User: The target is a double-stranded DNA-binding protein from a Thermoprotei archaeon: MSEDKSLELLRKKKLLELQMKLLEKQLREKEPKISPKKILESVLTPKAKEILREARRQYPEATERVIEILANYVVEKGIKKIDGVTLYNIFLNLGLPVRIETKIVYKSRGEVKSIRELLKNKED

The starting design is a 122-residue nanobody: DVQLVESGGGSVQAGGSLRLSCAASGRTIGIFRMAWFRQAPGKEREFVVAINKLSGSTSYADSVKGRFTISVDNAKDTVYLQMNSLKPEDTAVYYCAAEDFDIEGVKLKQYWGLGTQVTVSS

The two are predicted to dock like this:
């Protein structure tokens, strides 16, 4: 096969690759996008949804920011389930403790202490 | 990973002002708390100020209340420390610290900058 035919074949392969990438982009744009927030809702257990509603009531602006963080986290890491205990602890560790009338108290464990201890001042 | 770079340190006479910056780079979407610490020669590192970016809550060490102000530019992932009415006892290396929402969901990940020198002469 001559060098001219080899170069023409390479150009055709590259053109096909570009056309495939354009088609993939067009198909992605035509498919309905599932928002990260809808995915988050789908992985929350009923108890977790209760915690989220209470968090929205107690911290309306901050909770919307937490929802954005969690939604992206769930999509990025492929998280399939978040139960109520987990969500309660997430808010607690973020400095937004959710008060629950049934007095379910859950203590966080692990290395949260380092910045929290360093942030601890006697009477700020 | 997150990288923190402090800037704005230098020398100033007592009563003067400096503004420190801490720029965060890398994956910062989960950074929710940022703080400044300082360490004077021969002393332990001490807390200066922190801000929770989710709640807006701030906390200041007693020694800097009224003189130092923390602020955040979320568009640039940068925190600032405005230091006014500086005293010789404010002389230290100032370190930026950040807490990230941990992807494992159980422990928080912490990042520290390399520090910037602040010197206040009488």

How does it sit on the target?

Reply: Every structure and binding effect described here is a computed prediction, not a measurement. Numbering is sequential along each chain and follows no antibody scheme.

In the binder's CDR3, F101 rests against target I69, L70, Y73, I90 and L94, with I103 on target Y73. In CDR2, L54 meets target R65, V66, L94 and L96, while N52 hydrogen-bonds to the backbone of target L94. In CDR1, R27 forms a salt bridge with target E76, I29 touches target N72, and F32 touches target L94. Binder R33, F37, F47 and L108 lie against the target's C-terminal stretch.

User: Binder L54 has those hydrophobic neighbors, plus a backbone hydrogen bond to target R65. Is L54->D predicted to make a stronger or weaker binder?

Reply: Much weaker, so the starting design remains the baseline, the best so far. The variant has no reliable modelled pose. Burying a carboxylate among nonpolar side chains is probably too costly.

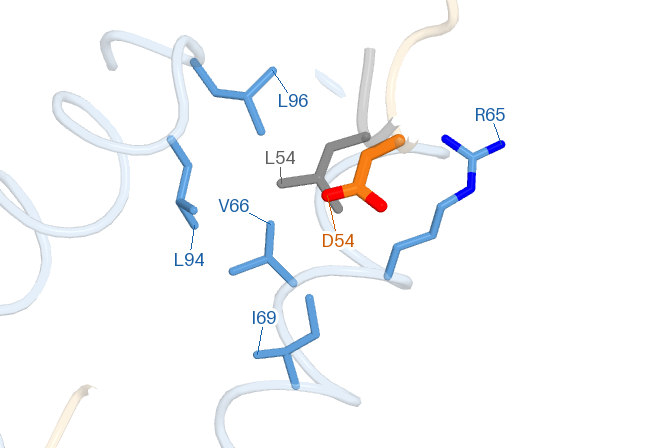
L54->D laid onto the earlier pose, with the old side chain gray, the new one orange, and target R65, V66, L94 and L96 blue. The close-ups each come from a single predicted structure, whose polar contacts are dashed; some don't hold up in repeat predictions, and the text doesn't count them.

User: Binder I103 contacts target Y73 and hydrogen-bonds to it through the backbone. In which direction does I103->L push binding?

Reply: Predicted binding stays about level, and isoleucine is kept. In a shifted pose, leucine touches target L70, Y73 and I90 but lacks the hydrogen bond. The gain and loss may cancel.

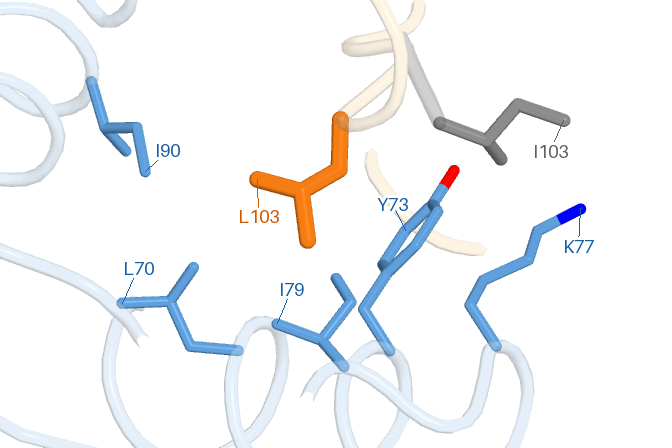
I103->L with target L70, Y73 and I90.

User: Binder F32 leans on target L94. True or false: F32->W binds less tightly than the baseline.

Reply: False; it is predicted to bind far more tightly and becomes the baseline. Tryptophan still leans on target L94, but the pose moves, costing binder L54 its contact with target V66 and binder I103 its hydrogen bond to target Y73. A broader ring may cover the leucine better, though the contacts alone do not explain the gain.

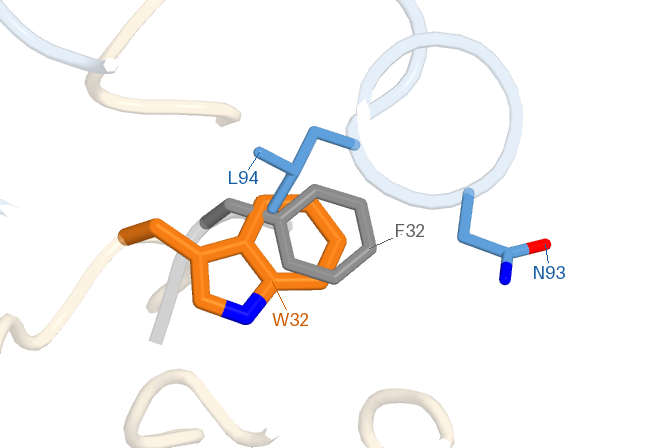
F32->W with target N93 and L94.

User: Binder G30 only grazes target I69. With W32 in place, is G30->S stronger or weaker?

Reply: Much weaker by prediction, so glycine stays. Serine also just grazes target I69. The binder shifts, its I29 and F101 losing target Y73 while its I103 gains target L70. Glycine may allow a loop shape that serine disfavors.

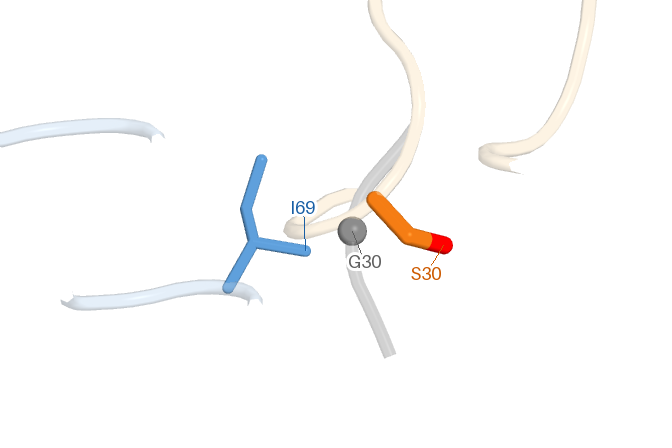
G30->S with target I69.

User: Binder L54 now lies against target R65, L94 and L96, keeping its backbone bond to that arginine. Which way does L54->P move binding?

Reply: Sharply downward in the prediction, and the change is dropped. No dependable pose emerges. Proline is nonpolar, but it probably lacks leucine's reach and may distort the loop's backbone.

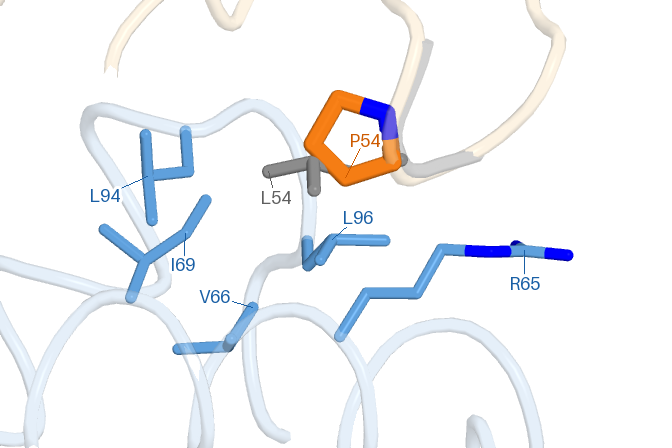
L54->P laid onto the earlier pose, with target R65, L94 and L96.

User: Binder K53 brushes target R65. Is it true that K53->D loosens binding?

Reply: True, it is predicted to bind less tightly, so lysine stays. Yet aspartate gains a salt bridge and a backbone hydrogen bond with target R65. Binder L54 also recovers target V66, and binder I103 its bond to target Y73. These contacts do not explain the decline, although exposed salt bridges often repay little of the cost of shedding water.

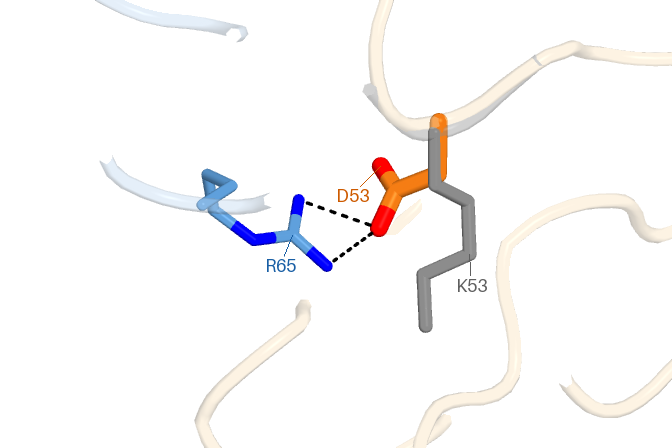
K53->D with target R65.

User: Binder S55 has only slight contact with target L96. Does S55->E give a stronger or weaker binder?

Reply: A far weaker one, as modelled, and serine is retained. Glutamate settles against target L96, the pose moves, and binder L54 loses its packing against target R65. A charge beside that leucine may disturb the fit of CDR2.

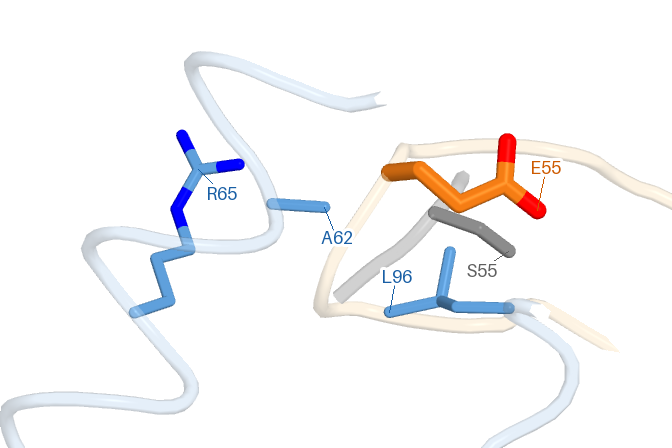
S55->E with target A62, R65 and L96.

User: Binder N52 hydrogen-bonds to the backbone of target L94. Where does N52->W send binding?

Reply: Predicted binding falls steeply, leaving the baseline unchanged. The variant cannot be placed with confidence. Tryptophan is probably too bulky to reproduce the small amide's close approach to the target backbone.

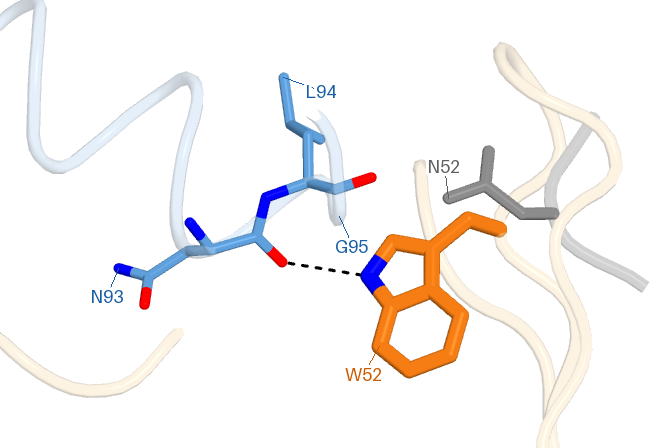
N52->W with target N93, L94 and G95.

User: Binder F101 touches target I69, L70, Y73, I90 and L94. True or false: F101->M weakens the hold.

Reply: True, computed binding is weaker, and phenylalanine stays. The pose shifts, and methionine reaches only target I69 and L94. A flexible chain seems to fill this hydrophobic patch less fully than a flat ring.

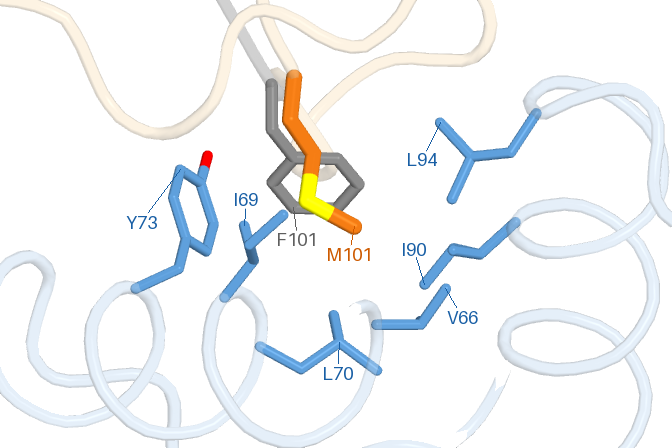
F101->M with target I69, L70, Y73, I90 and L94.

User: Binder L108 touches target V112 in the starting design but has no consistent partner in the baseline. Is L108->H stronger or weaker?

Reply: It is predicted to be much stronger, so this step sets a new baseline carrying W32 and H108. Histidine only skims target N93. Binder I103 regains its backbone bond to target Y73, while binder I29 loses contact with that tyrosine. The benefit may come indirectly through the shape of CDR3, but these small differences leave its size unexplained.

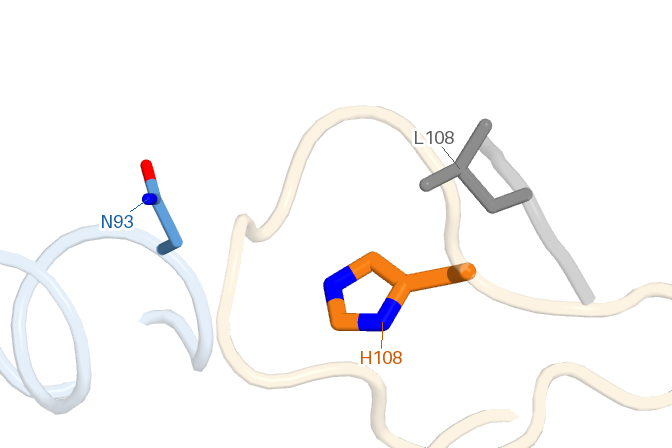
L108->H with target N93.

User: In this baseline, binder L54 sits against target R65, L94 and L96. In which direction does L54->Q push binding?

Reply: Far downward, as computed, so leucine stays. There is no trustworthy pose. Glutamine is uncharged and long enough, which suggests that even a neutral polar group suits this spot poorly.

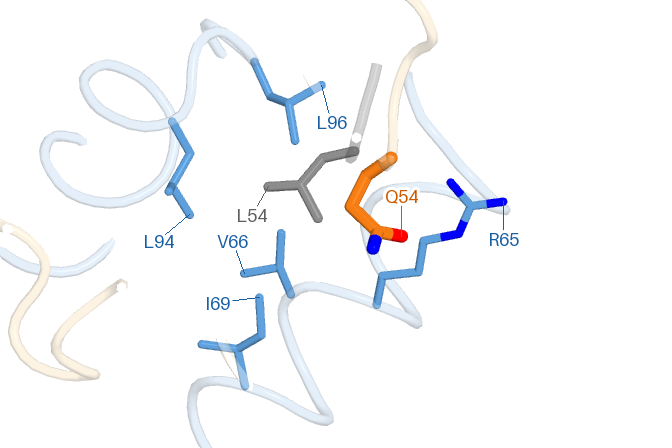
L54->Q laid onto the earlier pose, with target R65, L94 and L96.

User: Binder F101 still spans target I69, L70, Y73, I90 and L94. True or false: F101->S binds less tightly.

Reply: True, by a large predicted margin, and the change is discarded. Serine makes no lasting contact. In the altered pose, binder D102 and I103 lose their hydrogen bonds to target Y73, though the isoleucine picks up target L70. Serine likely leaves bare a patch that methionine partly covers.

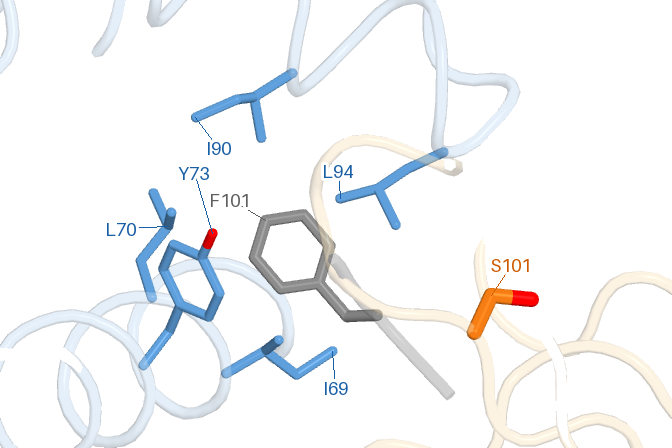
F101->S with target I69, L70, Y73, I90 and L94.

User: What about L54->D with W32 and H108 present, where the binder's leucine contacts target R65, L94 and L96? Stronger or weaker?

Reply: Again predicted to be far weaker, so the baseline holds. Once more, no pose is reliable. Gains elsewhere apparently cannot make up for a charge at this nonpolar site.

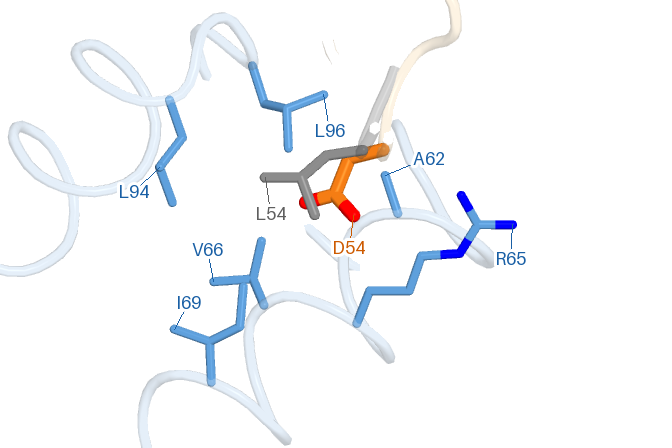
L54->D laid onto the earlier pose, with target A62, R65, V66, L94 and L96.

User: Binder W32 rests on target L94. Which way does W32->I take binding?

Reply: Expected binding drops a long way, and tryptophan is kept. Isoleucine touches target I69 and L94 in a shifted pose. Binder I29 also gains target I69, and binder R33 hydrogen-bonds to the backbone of target N93. The added contacts do not account for the loss; a broad aromatic face may matter more here than extra partners.

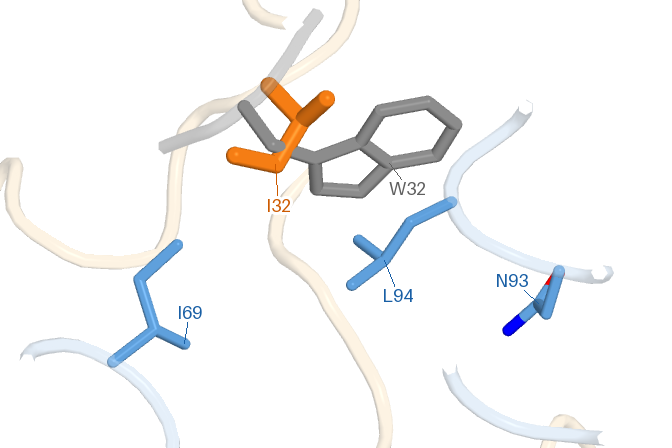
W32->I with target I69, N93 and L94.

User: Binder E104 just reaches target N93. Is it true that E104->S binds less tightly?

Reply: No, predicted binding is roughly equal, and glutamate stays. Serine has no regular contact with the target, and the glutamate probably contributes little to begin with.

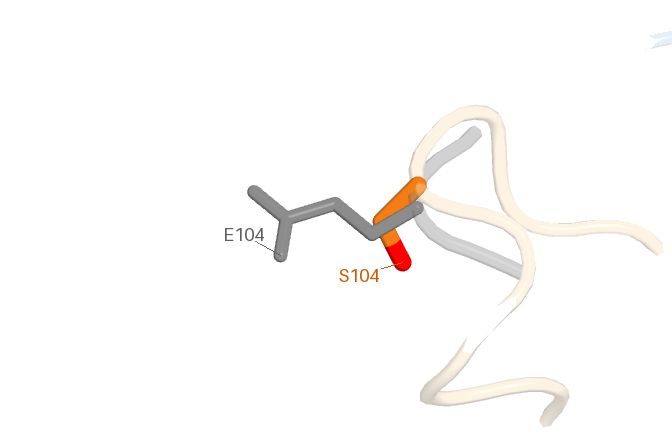
E104->S with the old binder laid onto the new pose and no target residue near enough to draw.

User: Which design is best overall?

Reply: The one carrying F32->W and L108->H, which has a confidently modelled interface and is predicted to bind far better than the start: DVQLVESGGGSVQAGGSLRLSCAASGRTIGIWRMAWFRQAPGKEREFVVAINKLSGSTSYADSVKGRFTISVDNAKDTVYLQMNSLKPEDTAVYYCAAEDFDIEGVKHKQYWGLGTQVTVSS

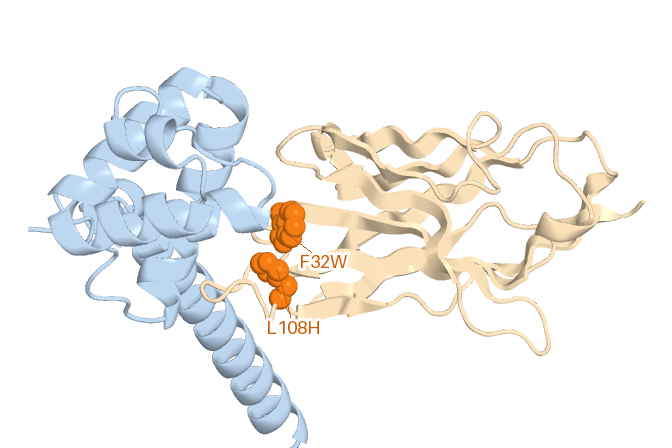
The final complex, with the target pale blue, the binder pale orange, and the side chains from F32->W and L108->H as orange spheres.

User: What does this target want from a binder?

Reply: The predictions favor hydrophobic cover for the mostly helical surface around target L94. That means an aromatic ring at binder 101, reaching across to target I69, L70, Y73 and I90; leucine at binder 54, against target R65, L94 and L96; and a large aromatic at binder 32, where tryptophan does best of those tried.

Polar contacts surround this core. A small amide is favored at binder 52 for the backbone of target L94. Binder D102 and the backbone of binder I103 bond to target Y73, and binder R27 pairs with target N72 and E76, though no step changes binder 27 or 102. Histidine is favored over leucine at binder 108 despite little direct contact, while binder 103 tolerates leucine and binder 104 serine.

On the binder, the predictions argue against polar residues or proline at 54, losing the ring at 32 or 101, bulk at 52, and serine in place of G30. They also disfavor acidic side chains at binder 53 and 55, even with target R65 close by.